Designing a minibinder against a DUF1697 protein

The binder covers a surface of strands, loops and short stretches of helix on a DUF1697-containing protein from Hyphomicrobiales. This surface mixes small polar side chains with hydrophobic ones and several lysines. The binder has 66 residues in two helices, and the first helix lies along the target.

Target sequence: MTVYIALLRAVNVSGTALPMTELKSICEGLGFTDVKTYIQSGNVLFRSDEAEAKVAEKLDETLGKKFGKKPGVMVRSTQELEAIVENAPFPKAKPNFLLVLFLPEKATKDALDKMVAPDGEEAVIAGREIYVHYPIGSGKSKLKLPALKPGTSRNFNTVRKLAEMARAMEG

Starting binder: SEEEREERRNEFEDAMQHAKIAYLEEMDDVEEEARRNGSGNLRRRMREAYREYERRKRRLRRKYSQ

Predicted starting complex, target first:
Amino acid sequence: MTVYIALLRAVNVSGTALPMTELKSICEGLGFTDVKTYIQSGNVLFRSDEAEAKVAEKLDETLGKKFGKKPGVMVRSTQELEAIVENAPFPKAKPNFLLVLFLPEKATKDALDKMVAPDGEEAVIAGREIYVHYPIGSGKSKLKLPALKPGTSRNFNTVRKLAEMARAMEG
Amino acid sequence: SEEEREERRNEFEDAMQHAKIAYLEEMDDVEEEARRNGSGNLRRRMREAYREYERRKRRLRRKYSQ
């Protein structure tokens, strides 16, 4: 069985709350085991024998039926999260000002070409992730980055905690 | 506890990013409608989307200010 971490994309969810107890029940109903959630951001960890793409599809489809629109689901393994933490650039950034953008597919080489960073934001592509440092914090940022739309971001404290929780599940 | 404060901060930062994603999706919808139906109300629609985004951020700041 593989340990997976699923990150829900927060598209149009603000008008409809998803309790984490309900997310857990949905995952259990799909046959995922040892289901755990972390904070209210749509982070869920579980075990499954299925391939990553199938896990993502099942969860996205079920949530899509519930909410009338597929939210987008990003899935990673324990090893991938650990590598994301280990290889993070921007060593002097405050962790809550460093965000990891999780993408559904490998970022294209031109993913940053249309970036507009009026507040000094910086970004680094790393496979299916883009690290973004927000010098003034993400909430005040006027960053335009087209890659934000297909993905979902988490601050580095959340990413580290998810990696720790996933490792603990590996035993 | 310190752990509970950290979790609450992480929740706040993630919620702010979720609000930004919702805003970006709204802006794409506004621009697509303008392409299909003309740009006569484009600026108004963009202002409305931005104002809603600002309201969401203010609500989040109040929720997590404790």
């Amino acid at each position: 069985m593989t340990v997976y971490i699923a990150l829900l994309r927060a598209v149009n969810v603000s008008g409809t709350a998803l309790p984490m107890t309900e997310l857990k029940s949905i995952c259990e109903g799909l046959g995922f085991t040892d289901v755990k959630t972390y904070i209210q951001s749509g982070n869920v960890l579980f075990r499954s024998d299925e391939a990553e793409a199938k896990v993502a599809e099942k969860l996205d489809e079920t949530l899509g039926k519930k909410f009338g629109k597929k939210p987008g689901v990003m899935v990673r393994s324990t090893q991938e999260l650990e590598a994301i933490v280990e290889n993070a650039p921007f060593p002097k950034a405050k962790p809550n000002f460093l965000l990891v953008l999780f993408l559904p597919e490998k970022a294209t080489k031109d993913a940053l070409d249309k970036m507009v960073a009026p507040d000094g934001e910086e970004a680094v592509i790393a496979g299916r992730e883009i690290y973004v440092h927000y010098p003034i914090g993400s909430g005040k940022s006027k960053l335009k980055l087209p890659a934000l739309k297909p993905g979902t971001s988490r601050n580095f404290n959340t990413v580290r905690k998810l990696a720790e929780m996933a490792r603990a599940m590996e035993g | 506890s310190e752990e509970e404060r950290e979790e609450r901060r992480n929740e706040f930062e993630d919620a702010m990013q979720h609000a930004k994603i919702a805003y970006l999706e709204e802006m794409d919808d506004v621009e697509e409608e303008a392409r299909r139906n003309g740009s006569g109300n484009l600026r108004r629609r963009m202002r409305e989307a931005y104002r809603e985004y600002e309201r969401r951020k203010r609500r989040l700041r109040r929720k997590y200010s404790q």

Every structure and binding effect described here comes from computation, and none has been measured. Each variant is compared with the reference, the best design so far, which at first is the starting binder. Mutations are always in the binder, and target residues are labelled as such.

If E13D is applied to the first helix, binding is predicted to stay flat. The glutamate only grazes target N96 and N155, while the shorter aspartate hydrogen-bonds to target N155. The new bond brings no evident gain, and the reference stays.

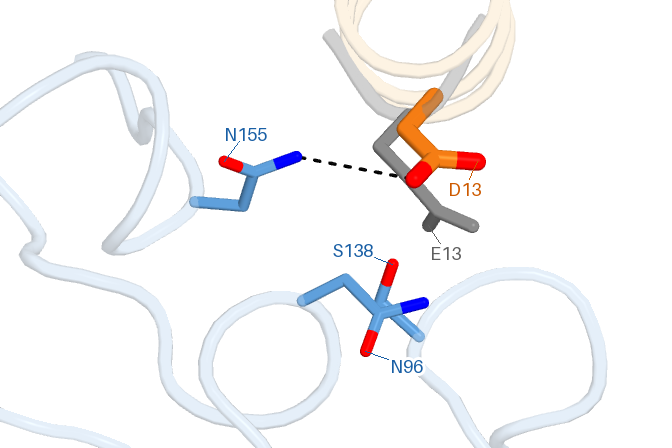
E13D beside target N96, S138 and N155, with the old side chain gray, the new one orange and target residues blue. These views use one predicted model apiece and draw its polar contacts as dashes; the discussion ignores those that don't recur across predictions.

Relative to the reference, Q17E with D28S, both in the first helix, is predicted to bind worse. Originally Q17 rests against target L99 and hydrogen-bonds to target S138, while D28 forms a salt bridge with target K149. Serine cannot supply that charge, but the variant has no reliable modelled placement, so the cause is uncertain. It is dropped.

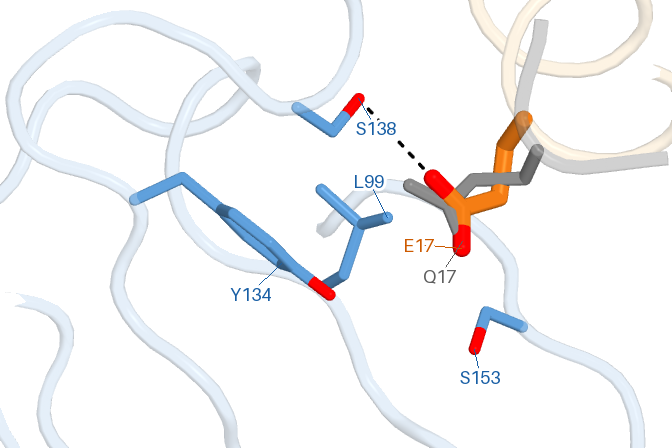
Q17E with target L99, Y134, S138 and S153.

With D14H, the binder may well bind less avidly, according to the prediction. D14, midway along the first helix, hydrogen-bonds to target S41 and T158 and to the backbone of target N155. A bulkier, mostly neutral ring probably cannot replace a compact carboxylate there, although this variant cannot be placed with confidence either. D14 stays.

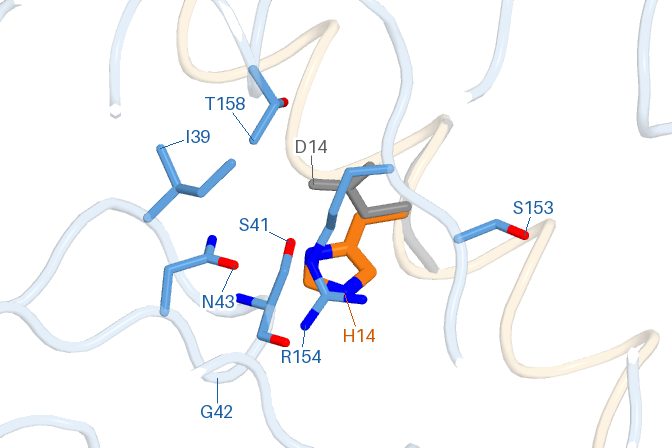
D14H, laid onto the earlier design's pose, among target S41, N43, R154 and T158.

Here A15L with E25I, both in the first helix, raises predicted binding by a large margin. Alanine makes no lasting contact, whereas leucine reaches target N12, Q40 and S41, plausibly filling empty space. Isoleucine gives up the glutamate's salt bridge with target R9 and its contact with target K149, and only brushes R9. Neither mutation can be credited alone, and the pair becomes the reference.

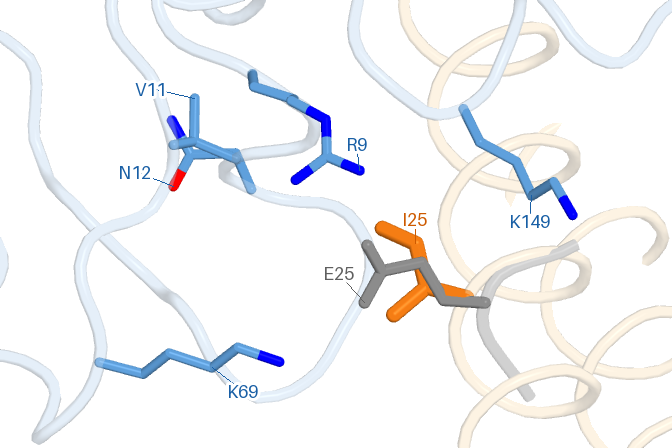
E25I near target R9, K69 and K149.

The predicted verdict on R56E with K57E, in the second helix, is unchanged binding. Position 56 trades contact with target S14 for contact with target V13, and position 57 skims target G139 before and after. Charge at these positions seems to matter little in this pose, and the reference is retained.

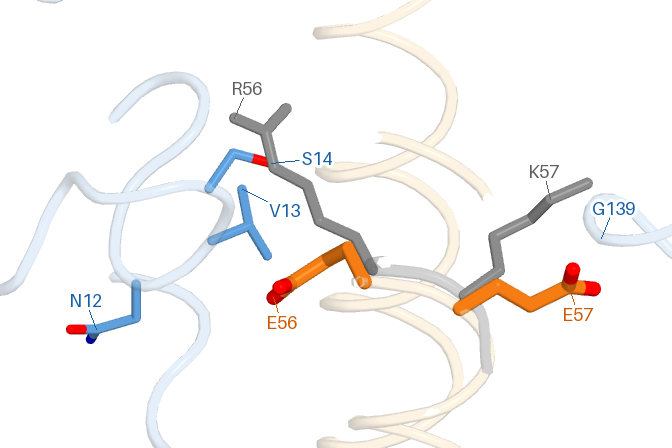
R56E and K57E with target N12, V13, S14 and G139.

If L15A and H18F are applied to the first helix, binding is expected to go down. Alanine loses the leucine's contacts. Phenylalanine still sits against target A10 and S41, but cannot make the histidine's hydrogen bond to the S41 backbone. Either loss could explain the result, and both mutations are discarded.

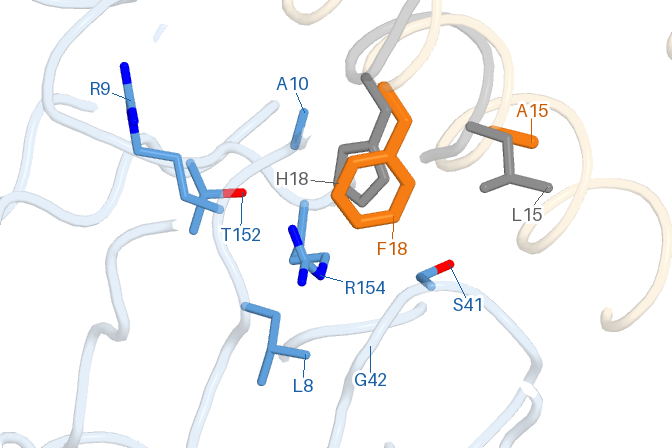
H18F and L15A with target A10, S41 and R154.

Relative to the reference, L24R, late in the first helix, is predicted to bind better. Leucine leans on target L148, whereas arginine lightly meets the target loop from S141 to K144. The binder shifts, E13 and Q17 gain hydrogen bonds to target N96, and E3 loses its salt bridge with target K161. The benefit may come from this repositioning, since the arginine itself touches so little. L24R joins the reference.

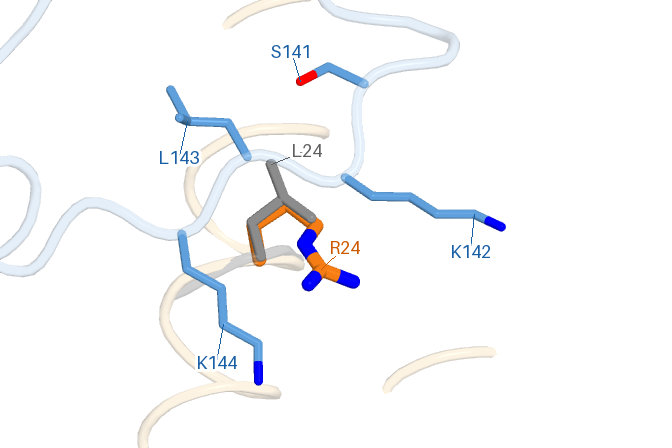
L24R beside target S141, K142, L143 and K144, with the old binder laid onto the new pose.

With E11A in the first helix and R56K in the second, the modelled binder may well bind less avidly. Alanine keeps contact with target I39 but loses target Q40, including a backbone hydrogen bond. In the shifted pose R56 hydrogen-bonds to the backbone of target V13, and lysine touches V13 without that bond. Both losses are plausible costs, and neither mutation is kept.

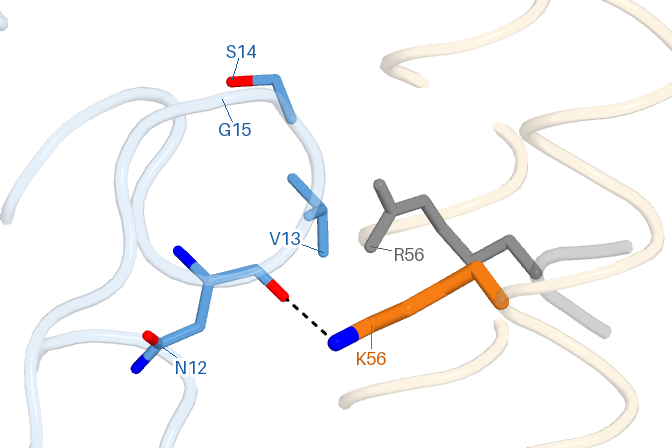
R56K beside target N12, V13, S14 and G15.

Here E13P with R56G lowers predicted binding. Proline loses the hydrogen bond to target N96, and glycine leaves only faint contact with target V13. Both residues also tend to destabilize helices, which may add to the cost. The reference stands.

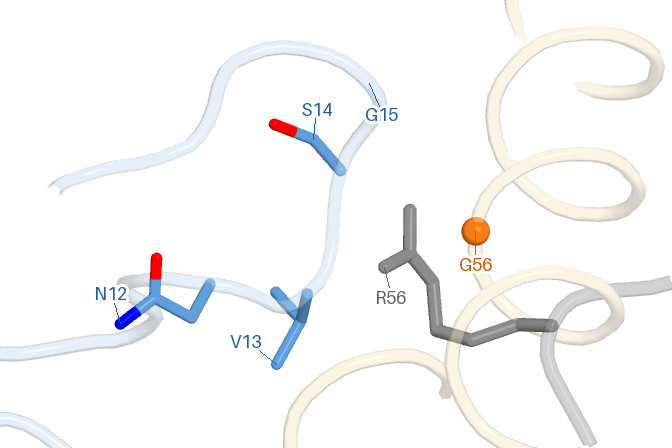
R56G beside target N12, V13, S14 and G15.

The computed verdict on Q17T is unchanged binding. Glutamine hydrogen-bonds to target N155 and the backbone of target N96, while threonine bonds to target S138 instead. Both lie against target L99. One polar partner seems to substitute for another, and Q17 remains.

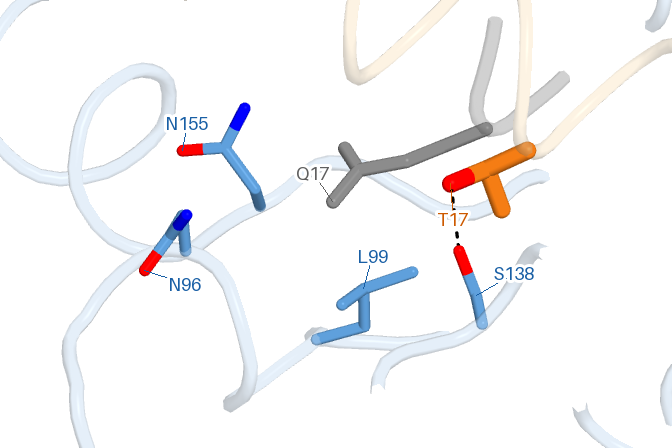
Q17T among target N96, L99, S138 and N155.

If Y53F and R56F are applied to the second helix, predicted binding falls steeply. Position 53 loses its slight contact with target G139. Phenylalanine at 56 lies against target N12 and V13 but cannot bond to the backbone, and first-helix contacts with target Y38, Q40 and N155 also lapse. The ring may disturb how the binder sits, though the two mutations are not separated. The variant is set aside.

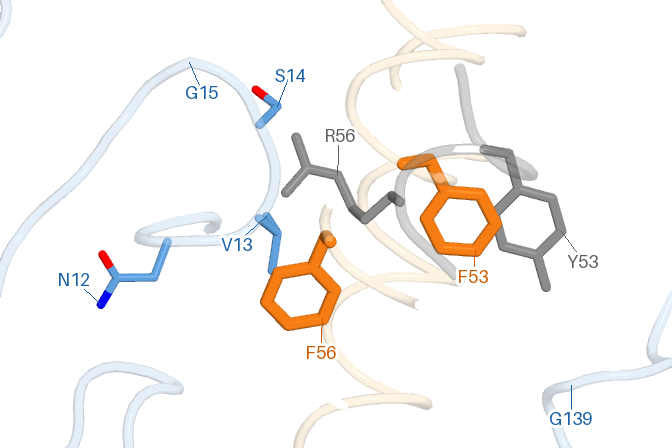
R56F and Y53F with target N12, V13, S14 and G139.

Relative to the reference, Q17E with Y64N probably binds the same, by the prediction. Glutamate stays against target L99 and switches its hydrogen bonds to target Y134 and S138. At the end of the second helix, asparagine loses the tyrosine's marginal contact with target Q40. An acid at 17 can therefore be accommodated, at least in this background. The reference is unchanged.

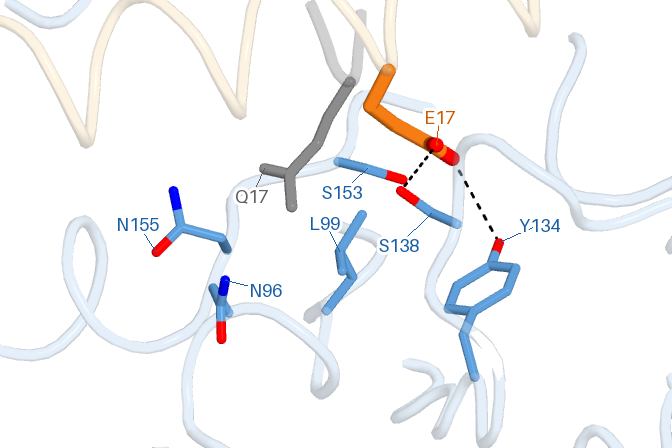
Q17E among target N96, L99, Y134, S138 and N155.

With E11Q and E13Q, the modelled binder may well bind just as before. The glutamines keep contact with target I39 and N96 respectively, but lose the hydrogen bonds to target Q40 and N96. Those bonds appear dispensable when side-chain size is preserved, or else new contacts, such as E7 bonding to target Y38, compensate. Neither mutation is carried forward.

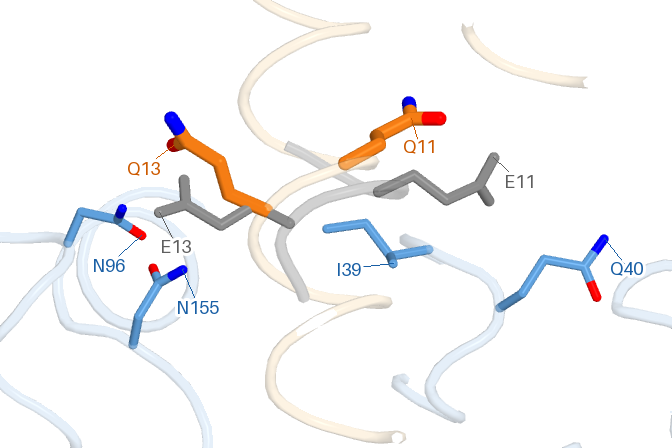
E13Q and E11Q with target I39, Q40, N96 and N155.

Here E13D, now in the shifted pose, keeps predicted binding steady. Aspartate is apparently too short to hold the hydrogen bond to target N96, but D14 gains bonds to target N155 and E3 regains its salt bridge with target K161. The changes may cancel, and E13 stays.

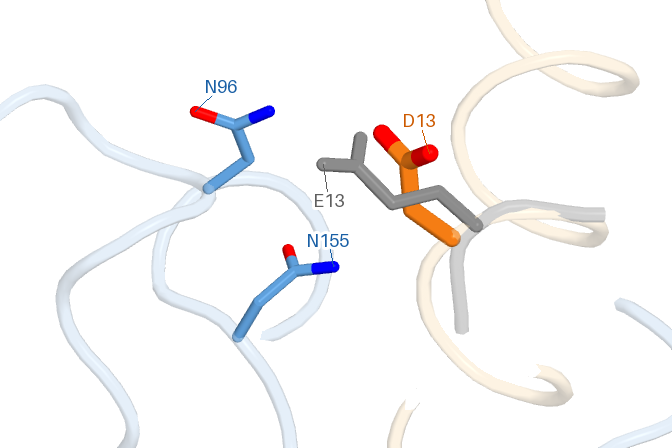
E13D near target N96 and N155.

The predicted verdict on A19Q with I21L, both in the first helix, is greatly reduced binding. Alanine just reaches target V13, while glutamine adds a hydrogen bond to the backbone of target N12. Leucine, like isoleucine, lightly touches target L99, Y134, L148 and S153. Q17 loses contact with target N155 and I25 with target L148, but the contacts hardly explain so large a drop. The variant is dropped.

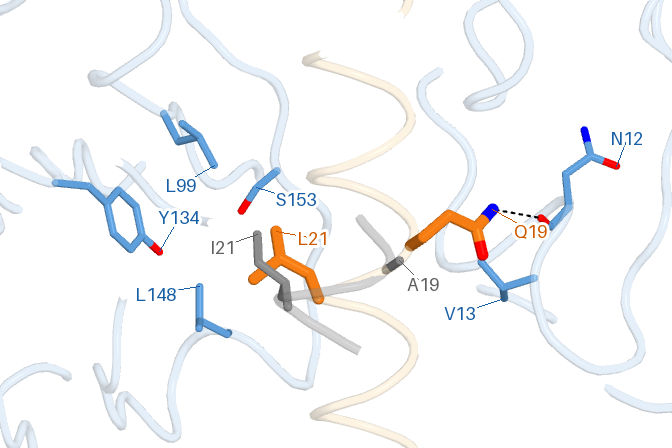
I21L and A19Q with target N12, V13, L99, Y134, L148 and S153.

If I25E and Y53T are applied, binding is expected to go down. Isoleucine by now lies against target L148 and K149, whereas glutamate forms salt bridges with target R9 and K69. Threonine loses the light touch on target G139. The binder shifts and its hydrogen bonds to target N96 disappear, suggesting that the salt bridges come at the expense of fit elsewhere, though Y53T may also contribute. The reference holds.

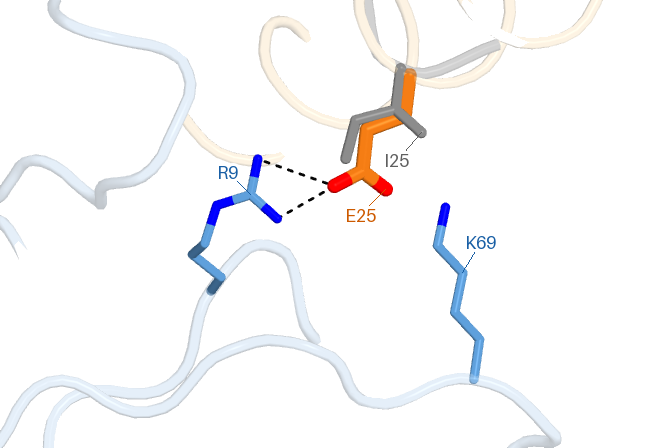
I25E with target R9 and K69, with the old binder laid onto the new pose.

Relative to the reference, Q17D with D28M is predicted to bind better. Aspartate at 17 keeps target L99 and exchanges bonds to target N96 and N155 for one to target S138. At 28, aspartate scarcely reaches target K144, while the long, nonpolar methionine settles against target K144, L145 and P146. Since similar exchanges at 17 appear in neutral variants, methionine is the likelier source of the gain, but it is not tested alone. The pair enters the reference.

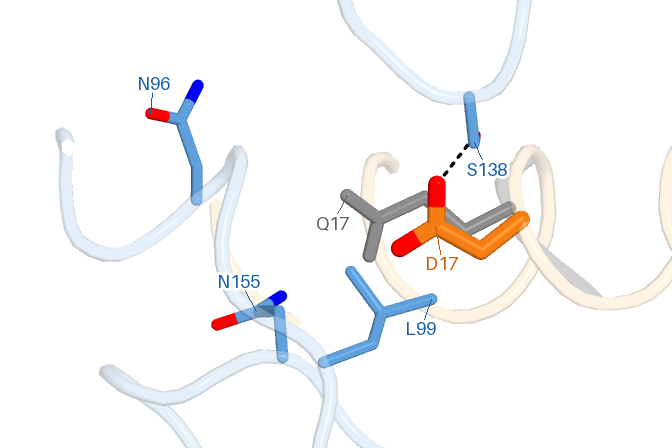
Q17D among target N96, L99, S138 and N155.

With E13R and Y53R, the binder may well bind less avidly in the model. Arginine at 13 touches target N96 without hydrogen-bonding to it, and arginine at 53 has no stable partner. K20 and R24 lose their hydrogen bonds to the target backbone at G139, S141 and K142. Added positive charge may suit this lysine-rich surface poorly. Neither mutation is kept.

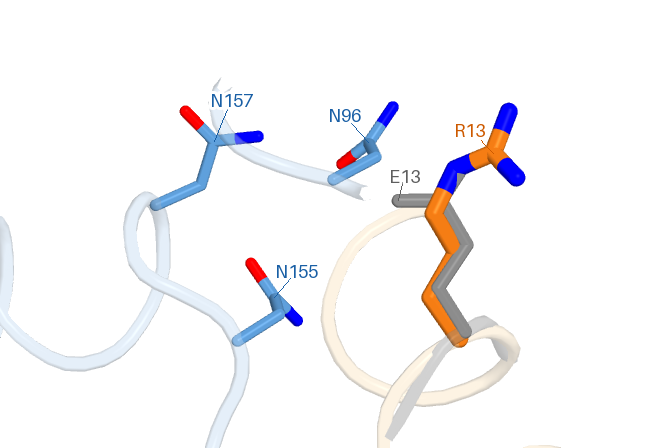
E13R near target N96, N155 and N157.

The best design overall carries A15L, Q17D, L24R, E25I and D28M. It is predicted to bind far better than the start, with a confidently modelled interface.

Final binder: SEEEREERRNEFEDLMDHAKIAYRIEMMDVEEEARRNGSGNLRRRMREAYREYERRKRRLRRKYSQ

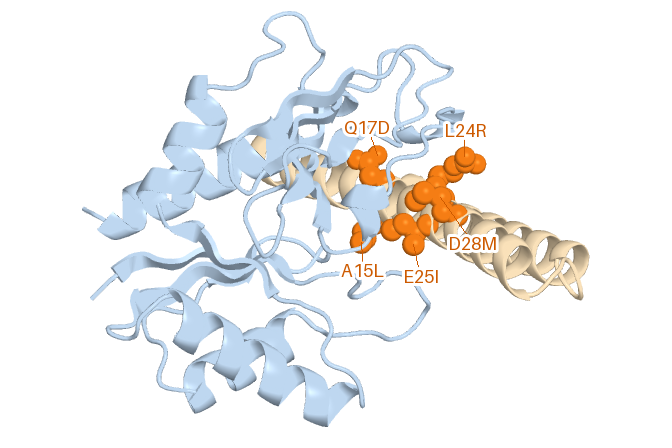
The final complex, with the target pale blue, the binder pale orange and side chains that differ from the start as orange spheres.

The predictions favor an interface carried by the first helix. At its polar center they favor a compact acid at 14, bonding to target S41, N155 and T158, and histidine at 18, bonding to target S153 and R154. Positions 11 and 13 accept glutamate or glutamine, and 17 accepts several polar side chains that reach target L99.

Around that center, the favored design has leucine at 15 against target Q40 and S41, isoleucines at 21 and 25 against target L148, and methionine at 28 against target K144 to P146. K20 and R24 bond to the target backbone between G139 and L143, while D29, E31 and E32 pair with target K144 and K149. From the second helix, R56 bonds to the backbone of target V13.

The predictions disfavor histidine at 14 and, most strongly, the pairs A19Q with I21L and Y53F with R56F. They also caution against alanine at 11 or 15, proline or arginine at 13, phenylalanine at 18, glutamate at 25, lysine or glycine at 56, and replacing Y53, although each of these is seen only alongside another mutation.